Editing a nanobody against a GNAT family N-acetyltransferase

The target is a GNAT family N-acetyltransferase from Lactobacillaceae.

Target sequence: MEIKSSNSLESSVYKDALALRKEVFIMEQGVSLELEVAGEKGPLYFTGYLDELPVATARAFEEEPGVWHIQRVAVKKEHRGQGLASELLNGIEVSARDHKINTLTLGAQDQAQAFYKKLGYQVVGEGFMEAGIAHHRMDKSLLS

Starting nanobody, numbered sequentially along the chain: EVQLVESGGGLVQAGGSLRLSCVASGIRLRMIEIAWYRQPPGNERDWVATIIGLSTDYADSVKGRFTVSRDNAKNTLYLQMNSLEPEDTATYYCWDDDRRIWGQGTLVTVSS

Predicted starting complex, target first:
Amino acid sequence: MEIKSSNSLESSVYKDALALRKEVFIMEQGVSLELEVAGEKGPLYFTGYLDELPVATARAFEEEPGVWHIQRVAVKKEHRGQGLASELLNGIEVSARDHKINTLTLGAQDQAQAFYKKLGYQVVGEGFMEAGIAHHRMDKSLLS
Amino acid sequence: EVQLVESGGGLVQAGGSLRLSCVASGIRLRMIEIAWYRQPPGNERDWVATIIGLSTDYADSVKGRFTVSRDNAKNTLYLQMNSLEPEDTATYYCWDDDRRIWGQGTLVTVSS
Repeated sequence: MEIKSSNSLESSVYKDALALRKEVFIMEQGVSLELEVAGEKGPLYFTGYLDELPVATARAFEEEPGVWHIQRVAVKKEHRGQGLASELLNGIEVSARDHKINTLTLGAQDQAQAFYKKLGYQVVGEGFMEAGIAHHRMDKSLLS
Repeated sequence: EVQLVESGGGLVQAGGSLRLSCVASGIRLRMIEIAWYRQPPGNERDWVATIIGLSTDYADSVKGRFTVSRDNAKNTLYLQMNSLEPEDTATYYCWDDDRRIWGQGTLVTVSS
């Protein structure tokens, strides 16, 4: 999978990321369109491609100096179960190191913890509800 | 329990300024995407501004006039509104995007 990134809302990377998010979060999960797409400036957007077809996306923002928060991880339904989310997150980790980031953080659904633990993330802090689903924050240190 | 409480609304003359506050409890605002929305009388709720990490973004209608900021020590989100116009009259709400929670709102009325 080829992974491209951009912080420009005019880029094909962003437009492809937005299209995938609409497909996954709005059409499959029923998230409000206007709330999903408001305030898009700031994050670095990542889109993964198979033969120029966008199949996976996420974005990262600097939560505080040296810490990237990853969110909006989505894989196209027909391409799930092929390790594409892992490959995308590994590509984001490479980009984070190039940007001098020391820690990756995310809010993981509790049922997805095993997936992130396999990638070297650890649960931190107390649980919380997000869109009606139980979550925990998970962190990965890049300093090793 | 996560709660967002807005304050600072009121009546102001066109050209004036006002600062709104949104105090959070049960969550640290630096760790989330949080935004201001507004609902003009008899109209739909419109996005105003977002703060996400170290970045901010604004609706075109408020760029250059409104500034969003965060005080992490007070766990408070601010909206500084300058050069107010009658079209800015609305109830202003905080929105925690991660938890899908609205505040109760604070009314801003801009008179001509």

All structures and changes in binding described here are predicted, not measured.

1. The first candidate combines Leu54→Ile in CDR2 with Arg100→Leu in CDR3, and is predicted to bind far worse than its parent, the starting nanobody. In the parent, Leu54 lies against target Glu62 and Glu64 and forms a backbone hydrogen bond with Glu62, while Arg100 rests on target Val31. The candidate cannot be placed reliably on the target, so neither edit can be singled out.

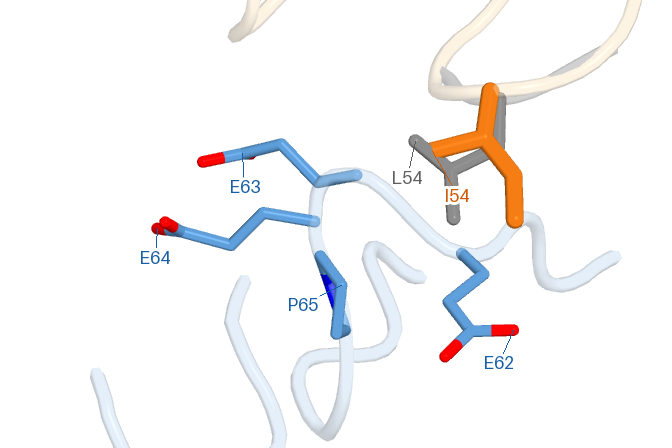
Leu54→Ile near target Glu62, Glu63, Glu64 and Pro65, with the old side chain gray, the new one orange and target residues blue. These views use one predicted model apiece and draw its polar contacts as dashes; the text counts only contacts that most of the models share.

2. With Trp95→Val and Asp97→Gln, both in CDR3, predicted binding is stronger. Valine only grazes target Leu35, which the tryptophan lay against. Gln97 gives up the aspartate's salt bridge with target Arg72, but contacts Leu35 and hydrogen-bonds to the target backbone at Leu35 and Ala38. A longer side chain that can donate hydrogen bonds plausibly suits this exposed backbone, though the edits are not tested separately. Elsewhere, binder Arg45 gains a salt bridge with target Glu34 and binder Met31 a backbone hydrogen bond to target His69, while CDR2 loses hydrogen bonds. This candidate becomes the parent.

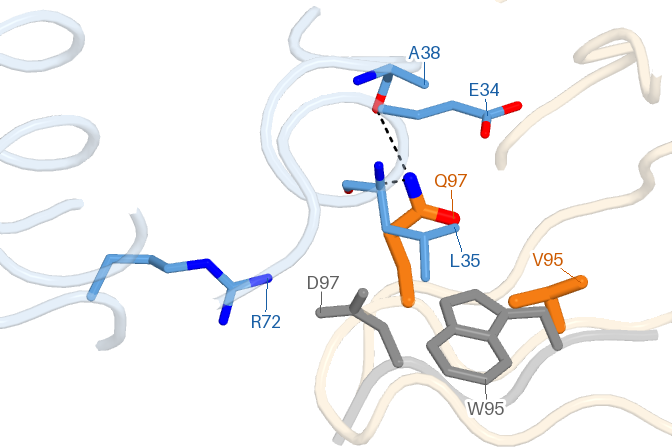
Asp97→Gln and Trp95→Val with target Glu34, Leu35, Ala38 and Arg72.

3. Asp98→Phe, in CDR3, lowers predicted affinity. In the parent, Asp98 hydrogen-bonds to target Gln71 and forms a salt bridge with target Arg72. Phenylalanine can do neither, and settles instead against target Phe25, Leu33, Leu35 and Arg72. In CDR1, Arg30 and Met31 also lose contacts. The new hydrophobic packing apparently does not repay the lost polar interactions, and the edit is dropped.

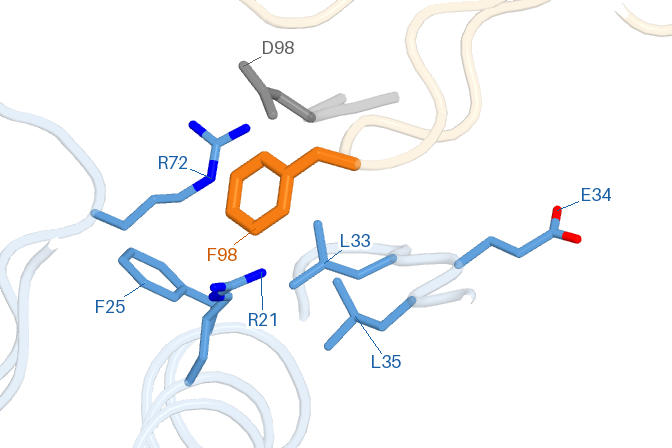
Asp98→Phe with target Phe25, Leu33, Leu35 and Arg72, the old binder laid onto the new pose.

4. Gly53→Asn and Leu54→Gly change neighbouring CDR2 positions, and the candidate ranks far worse. The parent's Gly53 just brushes target Phe61 and Glu62, and its Leu54 leans on Glu62. No dependable binding geometry emerges for the candidate. Glycine allows backbone angles that other residues find costly, so moving it along the loop may change the loop's shape. The parent stays.

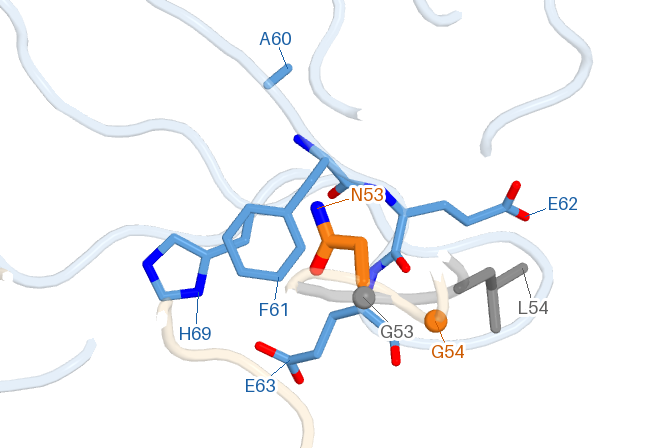
Gly53→Asn and Leu54→Gly near target Phe61, Glu62 and His69, the candidate laid onto the parent's pose.

5. Pairing Ile32→Leu in CDR1 with Arg100→Lys makes the modelled interface deteriorate. Position 32 goes from a faint contact with target Phe61 to no lasting contact. Arg100 reaches target Val31 and Leu35 and forms a salt bridge with target Glu36, whereas lysine retains only Leu35. Binder Met31 and Arg45 also lose interactions. Keeping the positive charge does not preserve arginine's contacts, although either edit could account for the outcome. Neither is kept.

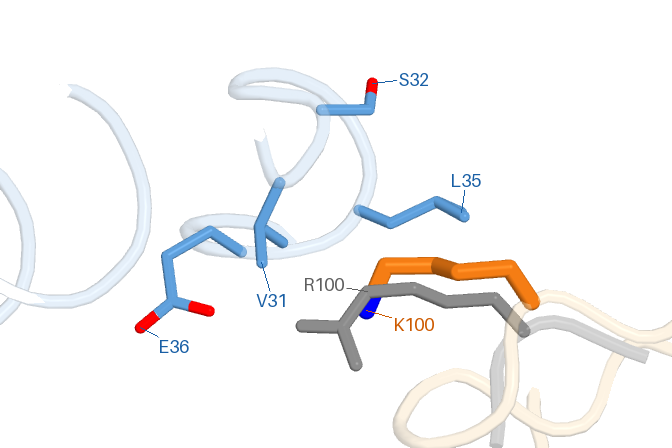
Arg100→Lys with target Val31, Ser32, Leu35 and Glu36.

6. Arg30→Lys, in CDR1, leaves predicted binding about the same. Arginine forms salt bridges with target Glu63 and Glu64, but also sits near the like charge of target Arg137. Lysine keeps the Glu64 bridge and loses both the Glu63 bridge and the close approach to Arg137. The lost attraction and the relieved repulsion may roughly cancel, and the parent keeps Arg30.

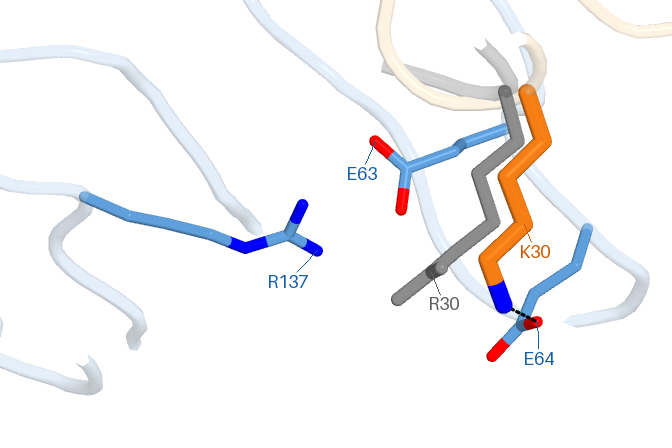
Arg30→Lys with target Glu63, Glu64 and Arg137.

7. The next candidate carries Ile52→Phe and Asp57→Ser in CDR2, and its predicted affinity decreases sharply. In the parent, Ile52 fits against target Pro43 and Phe61, and Asp57 lies along target Lys41. The candidate's position on the target is too uncertain to read contacts from. A rigid aromatic ring may be too bulky for the isoleucine's place, or the shorter, uncharged serine may be a poor neighbour for the lysine. Both edits are discarded.

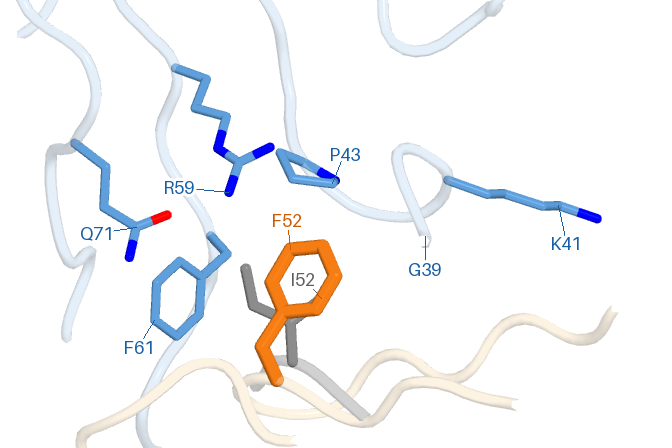
Ile52→Phe among target Gly39, Lys41, Pro43, Arg59, Phe61 and Gln71.

8. Gly53→Arg together with Ser55→Asn, again in CDR2, gives much weaker predicted binding. Both original residues are small and make only glancing contact, Gly53 with target Phe61 and Glu62, and Ser55 with target Lys41 and Gly42. The prediction settles on no clear complex. Larger side chains may crowd the target or distort the loop, since a residue with little contact can still matter for shape. The parent is unchanged.

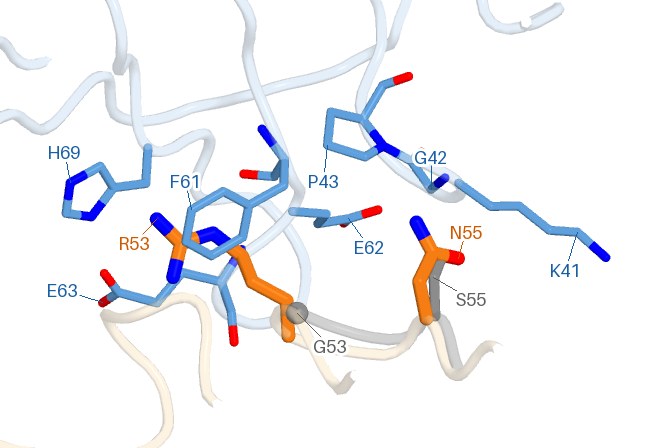
Gly53→Arg and Ser55→Asn near target Lys41, Gly42, Phe61 and Glu62, the candidate laid onto the parent's pose.

9. After Thr50→Lys in CDR2, the candidate ranks about level with the parent. Threonine hardly reaches target Gly39, whereas lysine lies against it and hydrogen-bonds to its backbone. The cost of ordering a flexible side chain and stripping water from its charge may offset that gain. An added hydrogen bond need not improve a design, and Thr50 stays.

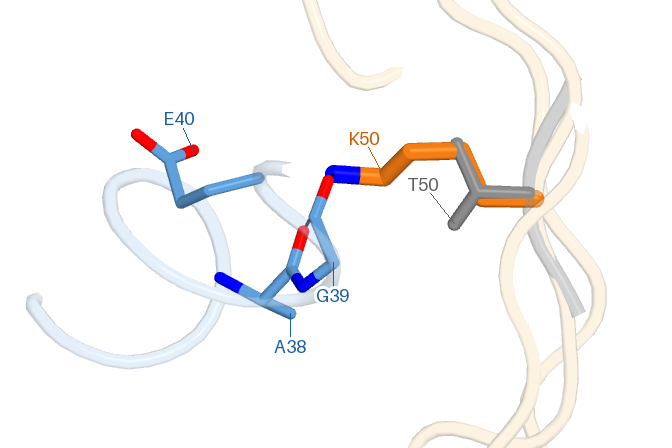
Thr50→Lys with target Ala38, Gly39 and Glu40.

10. With Ser55→Arg and Asp98→Gly, the modelled interface deteriorates severely. The first edit puts a long, positive side chain where serine skims target Lys41 and Gly42. The second removes the carboxylate that engages target Gln71 and Arg72. No trustworthy arrangement is found for the pair of proteins. The result fits candidate 3 in suggesting that Asp98 matters, but Arg55 could also be responsible. Neither edit is carried forward.

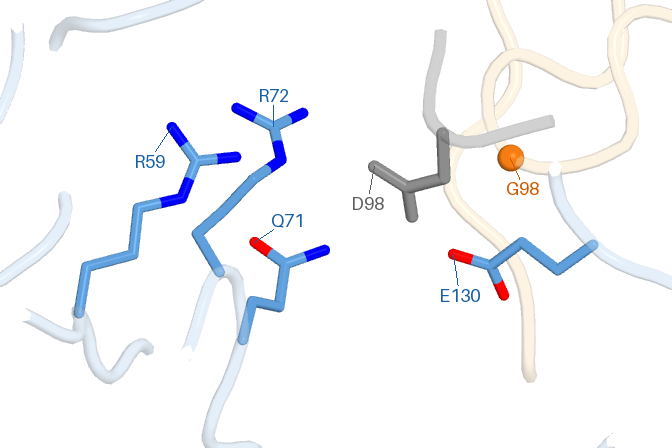
Asp98→Gly with target Arg59, Gln71, Arg72 and Glu130.

11. A candidate bearing Gly53→Ile and Asp57→Glu is predicted to bind far worse. Isoleucine brings a branched side chain to the spot beside target Phe61 and Glu62, and glutamate lengthens the acid that lies along target Lys41. How this candidate would sit on the target is unresolved, and it is set aside. Replacing Gly53 has now accompanied a large predicted loss with Asn, Arg and Ile, which suggests a need for glycine, although a second edit is present each time.

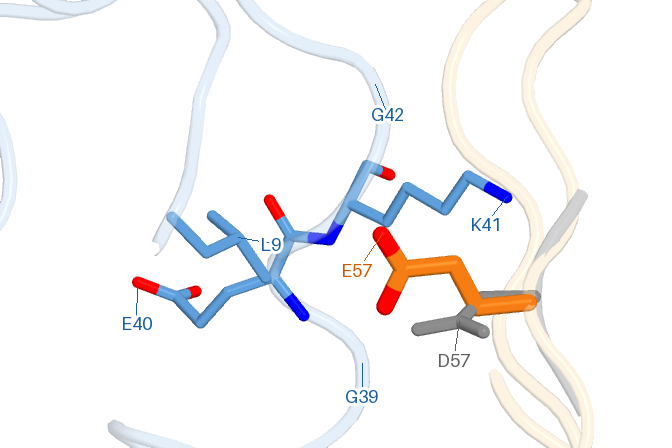
Asp57→Glu near target Gly39, Glu40, Lys41 and Gly42, the candidate laid onto the parent's pose.

12. Glu33→Ala in CDR1 and Arg99→His in CDR3 together increase predicted affinity. Glu33 forms salt bridges with target Arg59 and Arg72, but lies close to the like charge of target Glu40. Alanine loses all of these and only brushes Arg59. His99 stays against target Glu130, without arginine's salt bridge to it or its contact with target Phe128. Meanwhile, binder Tyr37 gains a hydrogen bond to the backbone of target Glu34, and binder Thr50 and Val95 close in on target Gly39 and Leu35, respectively. Removing a charge from a crowded, mixed-charge site may allow a closer fit, though the credit cannot be divided. This candidate is the new parent.

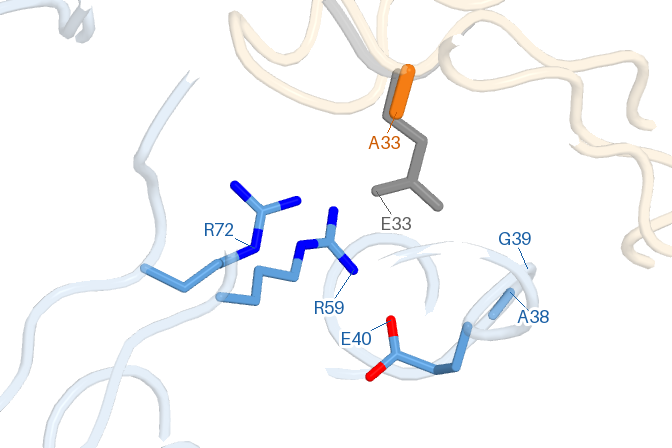
Glu33→Ala with target Ala38, Gly39, Glu40, Arg59 and Arg72.

13. The reversal His99→Arg, combined with Arg100→Met, makes no appreciable difference to predicted binding. Arg99 recovers its salt bridge with target Glu130. Met100 holds no steady contact, where arginine reached target Val31, Leu35 and Glu36, and binder Tyr37 loses its hold on target Glu34 and Leu35. Gains and losses may balance, so this does not show that either position is indifferent. The parent retains His99 and Arg100.

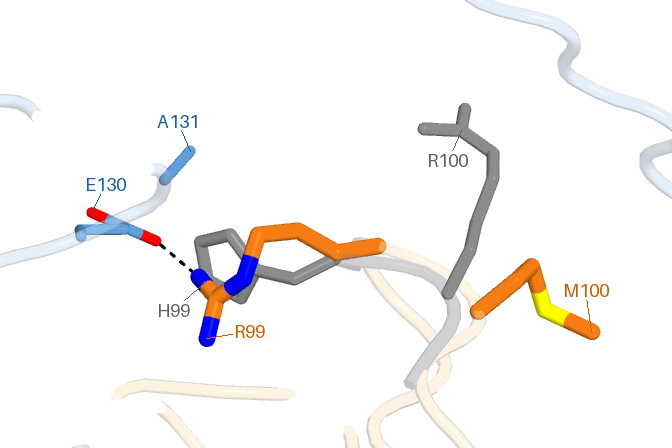
Arg100→Met and His99→Arg with target Glu130 and Ala131, the old binder laid onto the new pose.

14. On its own, Leu54→Asn is predicted to bind better. In this parent, the leucine makes only marginal contact with target Glu62, and asparagine has no persistent target contact, so the contacts do not explain the gain. A polar residue may suit an exposed position, or asparagine may favor the CDR2 turn. The edit is carried forward.

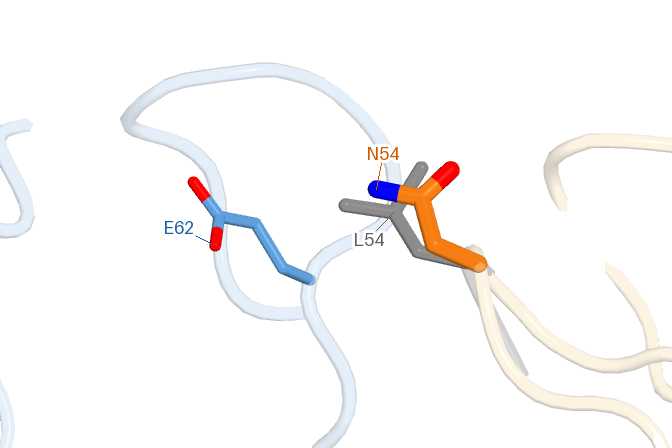
Leu54→Asn near target Glu62.

15. When Ala33→Gln is paired with Val95→Glu, predicted binding is far weaker. Gln33 adds hydrogen bonds to target Arg59 and the backbone of target Gly39. Glu95, however, scarcely meets target Leu35, against which valine sat closely. Binder Tyr37 and Arg45 lose their polar links to target Glu34, and binder Asp57 loses contact with target Gly39. A charge beside the hydrophobic leucine is a plausible cause, as is renewed bulk at position 33. The parent stands.

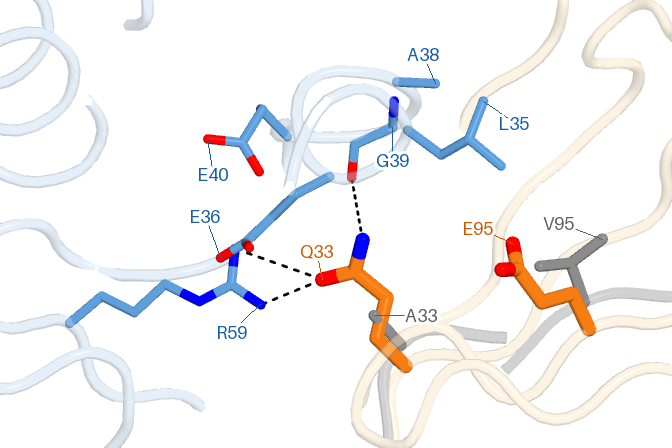
Ala33→Gln and Val95→Glu with target Leu35, Ala38, Gly39, Glu40 and Arg59.

16. With the single edit Ile52→Ala, the candidate ranks far worse. Alanine lacks most of the side chain that fills the space against target Pro43 and Phe61, and the modelled complex no longer has a well-defined geometry. Here the loss belongs to position 52 alone. Together with the phenylalanine of candidate 7, which came with another edit, it suggests that this site needs a mid-sized aliphatic residue. Ile52 is retained.

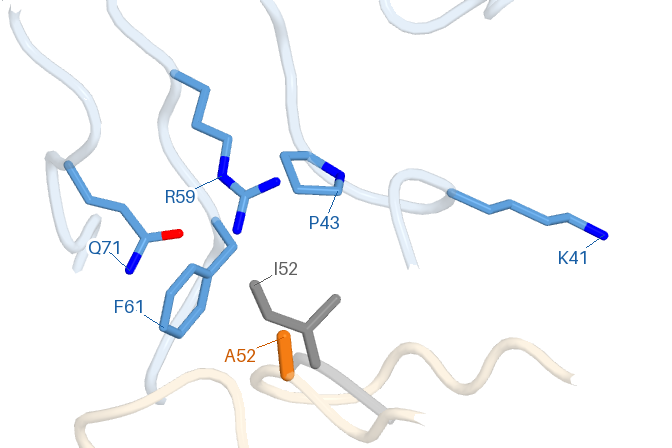
Ile52→Ala with target Lys41, Pro43, Arg59, Phe61 and Gln71.

The best design overall is candidate 14, which carries Glu33→Ala, Leu54→Asn, Trp95→Val, Asp97→Gln and Arg99→His. It ranks far better than the starting nanobody, and its interface is predicted with confidence.

Final sequence: EVQLVESGGGLVQAGGSLRLSCVASGIRLRMIAIAWYRQPPGNERDWVATIIGNSTDYADSVKGRFTVSRDNAKNTLYLQMNSLEPEDTATYYCVDQDHRIWGQGTLVTVSS

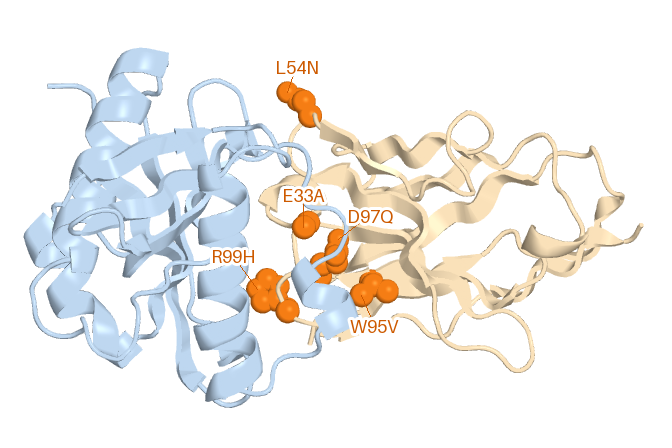
The whole final complex, with the target pale blue, the binder pale orange and the side chains that differ from the start as orange spheres.

The predictions favor a binder that surrounds target Leu35, here with Val95, Arg100 and the framework residues Tyr37 and Trp102, while Tyr37 and Arg45 make polar links to target Glu34. They favor a hydrogen-bond donor such as Gln97 for the target backbone at Leu35 and Ala38, and an acid at binder position 98 for target Arg59, Gln71 and Arg72. Binder Ile52 supplies the aliphatic contact with target Pro43 and Phe61, while Trp47, Thr50 and Asp57 follow the target loop from Ala38 to Lys41. Binder Met31 meets target Glu63 and His69.

Away from these anchors, the favored binder has a small, neutral residue at 33 and asparagine at 54, and it tolerates lysine at 30 or 50. Single edits argue against shrinking Ile52 or making position 98 aromatic. Paired edits argue, less firmly, against replacing Gly53, enlarging Ser55, altering Asp57 or putting an acid at 95. Throughout, the predictions favor a close overall fit over simply adding salt bridges or hydrogen bonds.